# Side-chain swaps in an antibody Fv against ribonuclease H

The starting design is an antibody Fv that sits across a loop and a neighbouring helix of ribonuclease H from Alphaproteobacteria. Every structure and binding outcome here comes from prediction, not measurement.

Target: MGIKIYTDGSCLGNPGPGGWAAIIILNSVKKELSGGEKNTTNNRMELTAAIKSLEYFKKLKEQKNINETIKVYTDSNYVKDGISSWIYKWEKNNWKTSDKKNVKNIDLWKKLKELTKIYTVEWFWVKGHSNNPMNELADKLAKQATPI

Starting design: VH: EVQLQESGPSLVKPSQTLSLTCSVTGDSITNGFSSWIRKFPGNKLEYMGYIDPDGDTYYHPSLKSRISITRDTSKNQHYLQLSSVTTEDTATYYCANYFTRYWGEGTLVTVSA VL: DIVLTQSPATLSVTPGDSVSLSCRASQSISDKLHWYQQKSHESPRLLIKYAEFSISGIPSRFSGSGSGTDFTLSINSVETEDFGMYFCQQLNEFPLTFGGGTKLEIK

H: and L: mark the binder's heavy and light chains, and unprefixed residues belong to the target. Numbering is sequential along each chain.

H:Phe99, L:Lys32, L:His34, L:Tyr50 and L:Leu91 surround Leu12 in the target loop. The heavy chain also reaches Asn39, while the light chain covers the helix around Lys143.

## Design 1: isoleucine in place of H:Pro53, asparagine in place of L:Asp31

If these swaps are made, binding is likely to be far poorer. The start remains the incumbent, meaning the best design so far.

H:Pro53 rests against Asn39, and L:Asp31 forms a salt bridge with Lys143. The variant has no reliable pose. Losing that charge pair or proline's rigidity could be responsible.

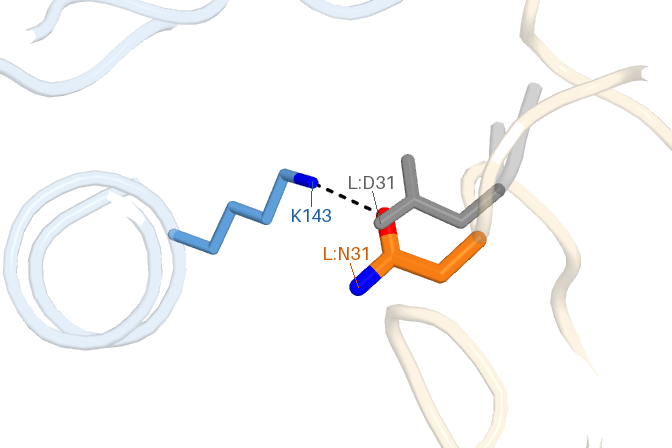
Asparagine in place of L:Asp31 near Lys143, with the old side chain gray, the new one orange and the target blue. In every panel, a dashed line is a polar contact in that particular model; only those that persist from model to model count as bonds in the text.

## Design 2: aspartate in place of H:Tyr98

In terms of predicted binding, this swap is a step backward from the incumbent.

The CDR-H3 tyrosine has no steady target contact, whereas aspartate gains a salt bridge with Lys38. However, H:Arg101 now lies near that like-charged lysine, H:Phe99 leaves Gly13, and L:Lys49 leaves Ile148. These costs may outweigh the new bridge.

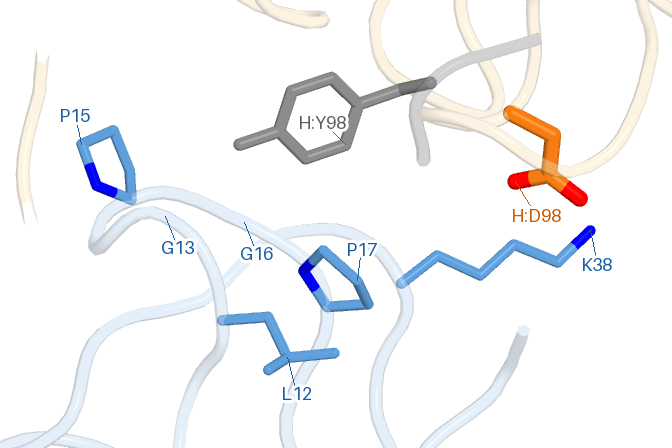
Aspartate in place of H:Tyr98, with Leu12, Pro17 and Lys38.

## Design 3: leucine in place of H:Pro53, tyrosine in place of H:Phe99

This variant is predicted to bind far less strongly than the incumbent.

The proline touches Asn39, and H:Phe99 lies against Leu12, Gly13 and Pro17. A hydroxyl may suit that nonpolar patch badly, or CDR-H2 may need its proline, but the variant cannot be placed well enough to tell.

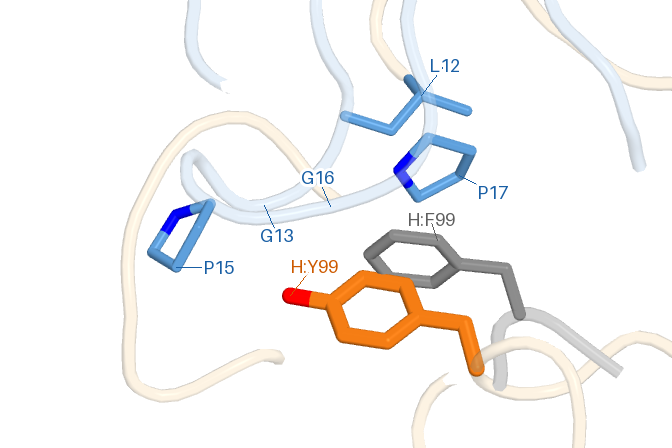
Tyrosine in place of H:Phe99, with Leu12, Gly13 and Pro17.

## Design 4: lysine in place of L:Tyr50

With this swap, binding is likely to be much poorer.

The CDR-L2 tyrosine hydrogen-bonds to Ser10 and packs against it, Leu12, Lys143 and Thr146. No dependable pose emerges with lysine, plausibly because it removes a broad ring and brings positive charge near Lys143.

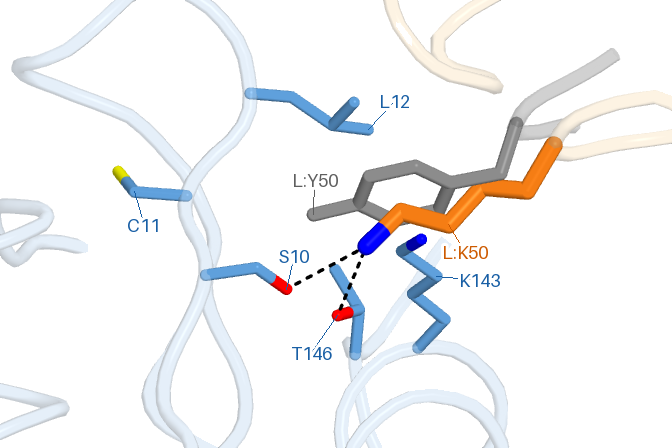
Lysine in place of L:Tyr50, with Ser10, Leu12, Lys143 and Thr146.

## Design 5: leucine in place of H:Phe33, glutamate in place of L:Lys32

For predicted binding, this pair is a large step backward.

H:Phe33 covers Gly16 and Asn39, while L:Lys32 hydrogen-bonds to Asn42 and the Cys11 backbone. Glutamate cannot donate those bonds and leucine offers less surface, so either could explain why the variant finds no convincing pose.

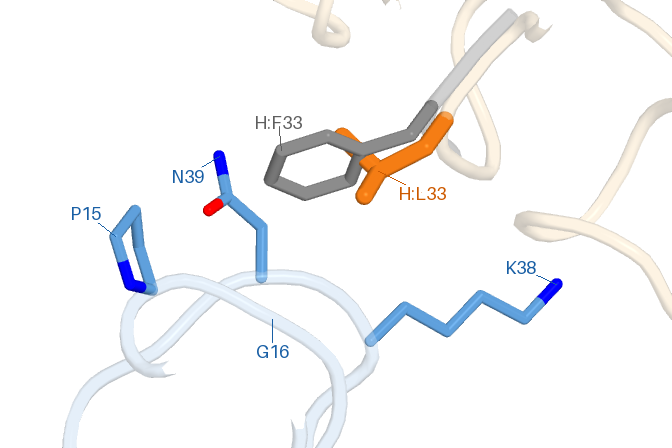
Leucine in place of H:Phe33, laid onto the earlier design's pose near Gly16 and Asn39.

## Design 6: isoleucine in place of L:Phe53, tyrosine in place of L:Phe94

It seems from the prediction that this variant binds far more strongly, and it becomes the incumbent.

Isoleucine keeps the helix contacts with Lys143 and Gln144 but gives up Lys140. In CDR-L3, tyrosine still meets Gly13 and adds a hydrogen bond to the Pro15 backbone, which phenylalanine has no hydroxyl to make. Elsewhere, H:Asp52 gains a hydrogen bond to Asn39, and L:Lys49 one to the Lys143 backbone. The added bonds probably help, though neither swap can take the credit alone.

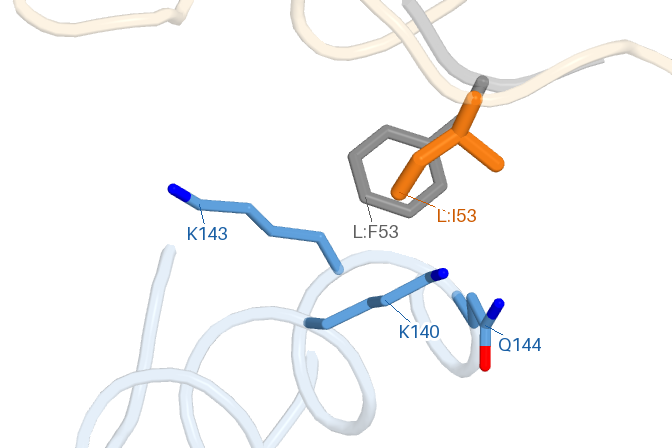
Isoleucine in place of L:Phe53, with Lys140, Lys143 and Gln144.

## Design 7: serine in place of H:Asp54

If serine goes in here, binding is likely to be poorer.

This CDR-H2 aspartate hydrogen-bonds to Asn39. Serine only grazes that residue, presumably because it is too short to keep the bond.

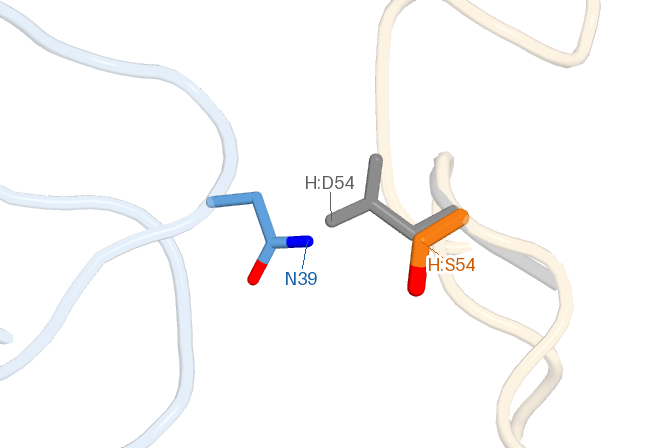
Serine in place of H:Asp54, beside Asn39.

## Design 8: methionine in place of L:Ile55, alanine in place of L:Leu91

In modelled binding, this pair improves on the incumbent, and both swaps carry forward.

L:Ile55 has no lasting target contact, and methionine just brushes Ile148. Alanine retains leucine's packing against Leu12 and its backbone-to-backbone hydrogen bond with Gly13, which needs no large side chain.

Around them, H:Phe99 trades Gly13 for Ile148, H:Arg101 hydrogen-bonds to the Ile148 backbone, and L:Tyr94 settles against Pro15. The benefit may therefore come from the neighbours fitting better.

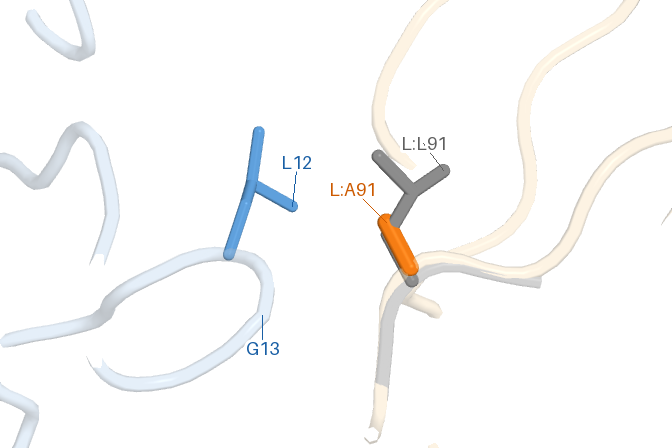
Alanine in place of L:Leu91, with Leu12 and Gly13.

## Design 9: tyrosine in place of H:Asp52, histidine in place of H:Phe99

This variant is expected to bind much less strongly than the incumbent.

Tyrosine still touches Asn39 but lacks aspartate's hydrogen bond. Histidine keeps Leu12 and Pro17 but loses Ile148. H:Thr30 and H:Pro53 also leave Lys38, and the proline leaves Asn39. Extra bulk in CDR-H2 and extra polarity in CDR-H3 are both plausible causes.

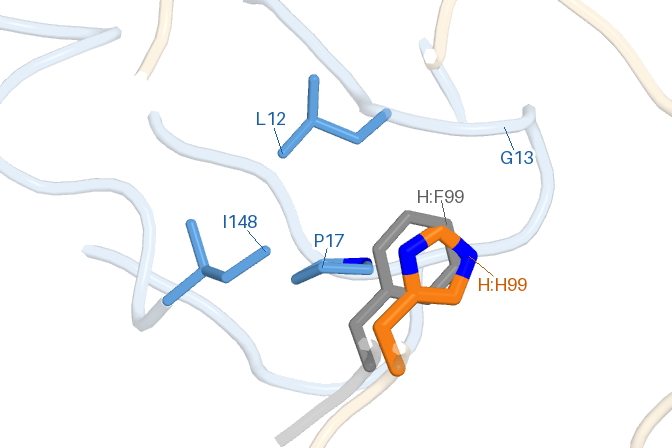
Histidine in place of H:Phe99, with Leu12, Pro17 and Ile148.

## Design 10: aspartate in place of L:Lys32, phenylalanine in place of L:Tyr94

If both swaps are made, binding is likely to be far poorer.

They remove the groups that hydrogen-bond to Cys11, Asn42 and Pro15, and no trustworthy pose results. Together with design 5, this suggests that an acid fits badly at L:32, although neither design tests that alone.

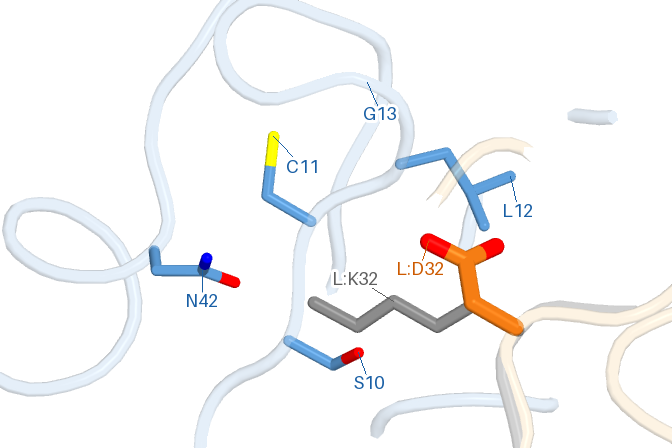
Aspartate in place of L:Lys32, laid onto the earlier design's pose near Cys11, Leu12 and Asn42.

## Design 11: serine in place of H:Asp54, on the current incumbent

In predicted binding, this swap is again a step backward.

The hydrogen bond to Asn39 gives way to a faint touch. This time H:Asp52 also loses its bond to Asn39, H:Arg101 its bond to Ile148, and H:Pro53 its contact with Lys38. H:Asp54 may help hold its neighbours in position.

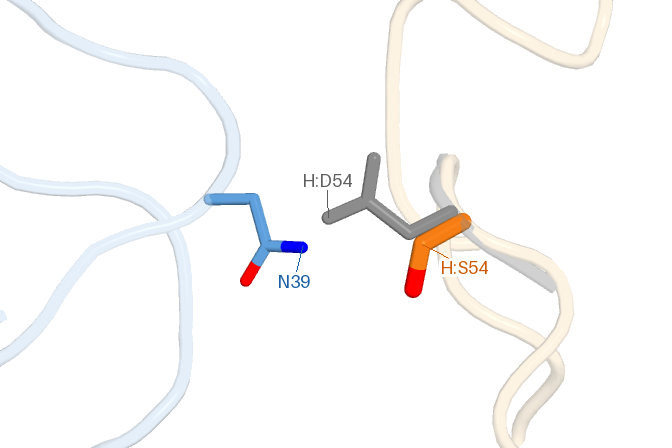
Serine in place of H:Asp54, with Asn39.

## Design 12: tyrosine in place of H:Phe33, isoleucine in place of H:Tyr50

The modelling suggests that this variant binds less strongly than the incumbent.

The new tyrosine keeps Gly16 and Asn39, hydrogen-bonds to both and reaches Pro17. Isoleucine loses H:Tyr50's marginal contact with Pro15, while L:Tyr94 stops packing there and H:Arg101 loses its Ile148 bond. Perhaps H:Tyr50 supports nearby loops, but the two swaps cannot be separated.

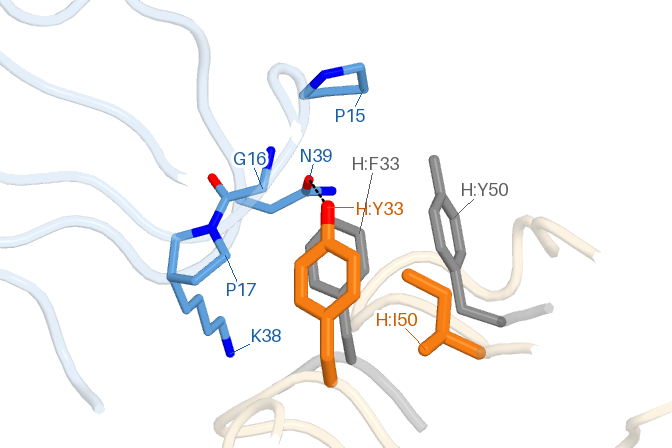
Tyrosine in place of H:Phe33 and isoleucine in place of H:Tyr50, with Pro15, Gly16, Pro17 and Asn39.

## Design 13: valine in place of L:Tyr50

With valine here, binding is likely to be poorer.

Tyrosine hydrogen-bonds to Ser10 and Thr146 and spans Leu12 and Lys143. Valine reaches only Lys143, which L:Ile53 no longer contacts. Since lysine also fares badly, the site appears to favor tyrosine's ring and hydroxyl.

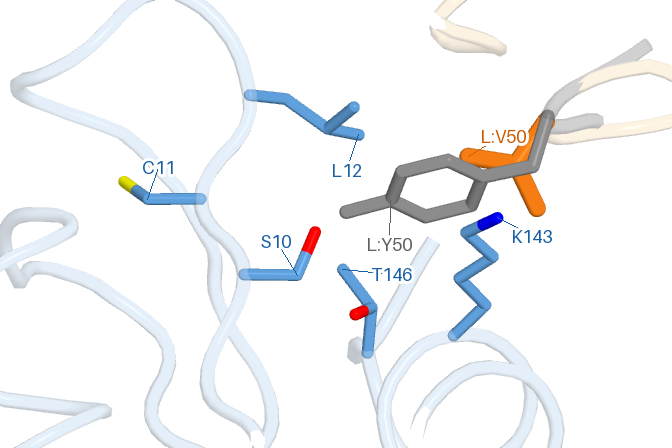
Valine in place of L:Tyr50, with Ser10, Leu12, Lys143 and Thr146.

## Design 14: asparagine in place of H:Asp52

In terms of computed binding, this swap is an improvement, giving a new incumbent.

Aspartate packs against Asn39 and hydrogen-bonds to it, whereas asparagine hardly reaches it. H:Asn31 gains packing against Lys38 as H:Thr30 and H:Pro53 lose their contacts there. These changes do not explain the gain, though removing a negative charge near H:Asp54 might contribute.

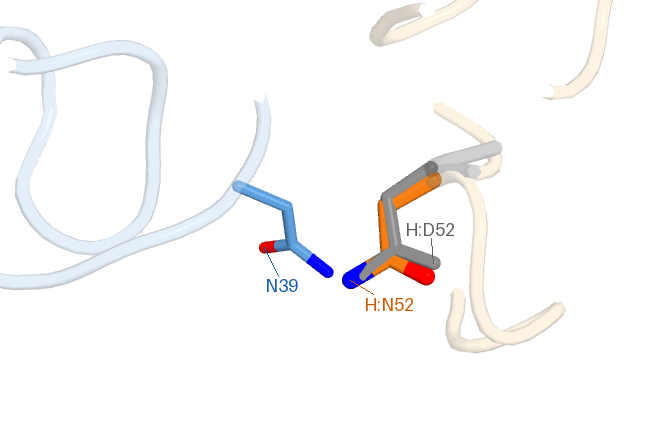
Asparagine in place of H:Asp52, beside Asn39.

## Design 15: leucine in place of H:Phe33

This variant is predicted to bind less strongly than the incumbent.

The CDR-H1 ring now covers Pro15, Gly16 and Asn39, and leucine keeps only Asn39. H:Asn52 gains packing there, but H:Asp54 loses its hydrogen bond. A flat ring probably suits the proline-glycine stretch better than a branched chain does.

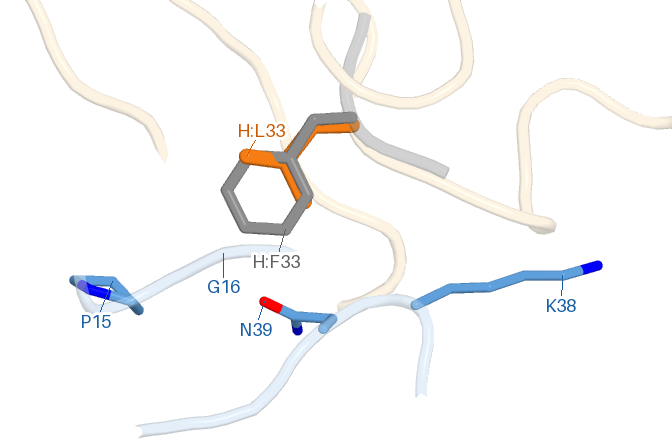
Leucine in place of H:Phe33, with Pro15, Gly16 and Asn39.

## Design 16: leucine in place of both H:Asn52 and L:Lys49

If both leucines go in, binding is likely to be far poorer.

H:Asn52 only skims Asn39, but the framework residue L:Lys49 hydrogen-bonds to the backbones of Lys143, Gln144 and Thr146. Leucine's side chain cannot do that, making this swap the likelier cause, although the variant's pose is too uncertain to check.

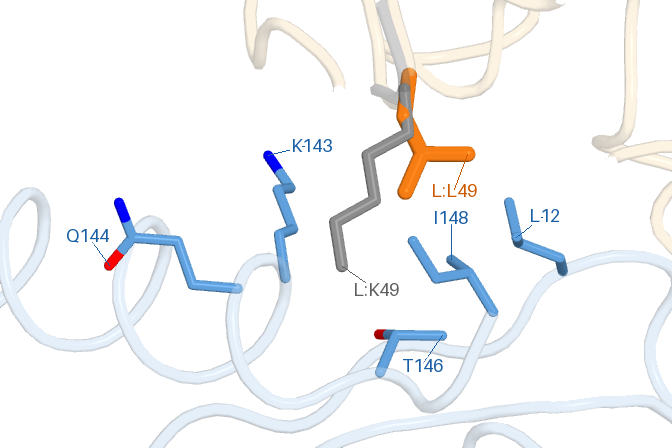
Leucine in place of L:Lys49, with Lys143, Gln144 and Thr146.

## The resulting design

Design 14 is the best overall, with far better predicted binding than the start. It carries H:Asn52, L:Ile53, L:Met55, L:Ala91 and L:Tyr94.

Final sequence: VH: EVQLQESGPSLVKPSQTLSLTCSVTGDSITNGFSSWIRKFPGNKLEYMGYINPDGDTYYHPSLKSRISITRDTSKNQHYLQLSSVTTEDTATYYCANYFTRYWGEGTLVTVSA VL: DIVLTQSPATLSVTPGDSVSLSCRASQSISDKLHWYQQKSHESPRLLIKYAEISMSGIPSRFSGSGSGTDFTLSINSVETEDFGMYFCQQANEYPLTFGGGTKLEIK

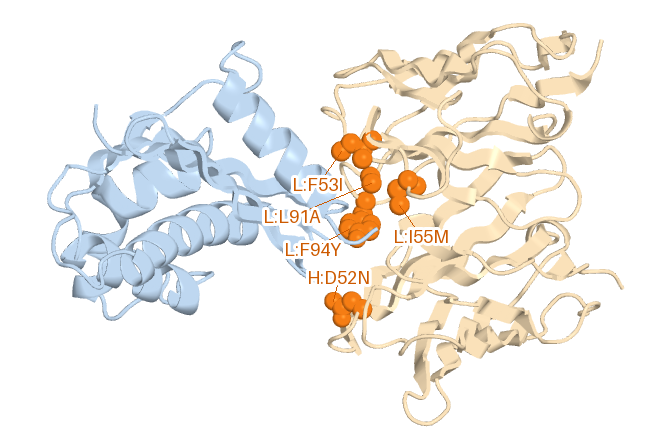
The whole final complex, with the target pale blue, the binder pale orange and side chains that differ from the start as orange spheres.

## What this target wants from a binder

Single swaps give the firmest guidance. The predictions favor tyrosine at L:50 to bridge the Leu12 loop and the helix, and phenylalanine at H:33 over Pro15 and Gly16. Near Asn39, they favor a hydrogen-bonding aspartate at H:54 and a neutral asparagine at H:52.

Paired swaps point more tentatively to donors for the target's backbone: lysine at L:32 and L:49, and tyrosine at L:94. They also support proline at H:53, phenylalanine at H:99, isoleucine at L:53, and a small alanine at L:91 alongside methionine at L:55.

The predictions argue against removing the rings at L:50 and H:33, shortening H:Asp54, or placing an acid at H:98 or, probably, L:32. A new salt bridge or hydrogen bond is no guarantee of better predicted binding when neighbouring contacts are lost.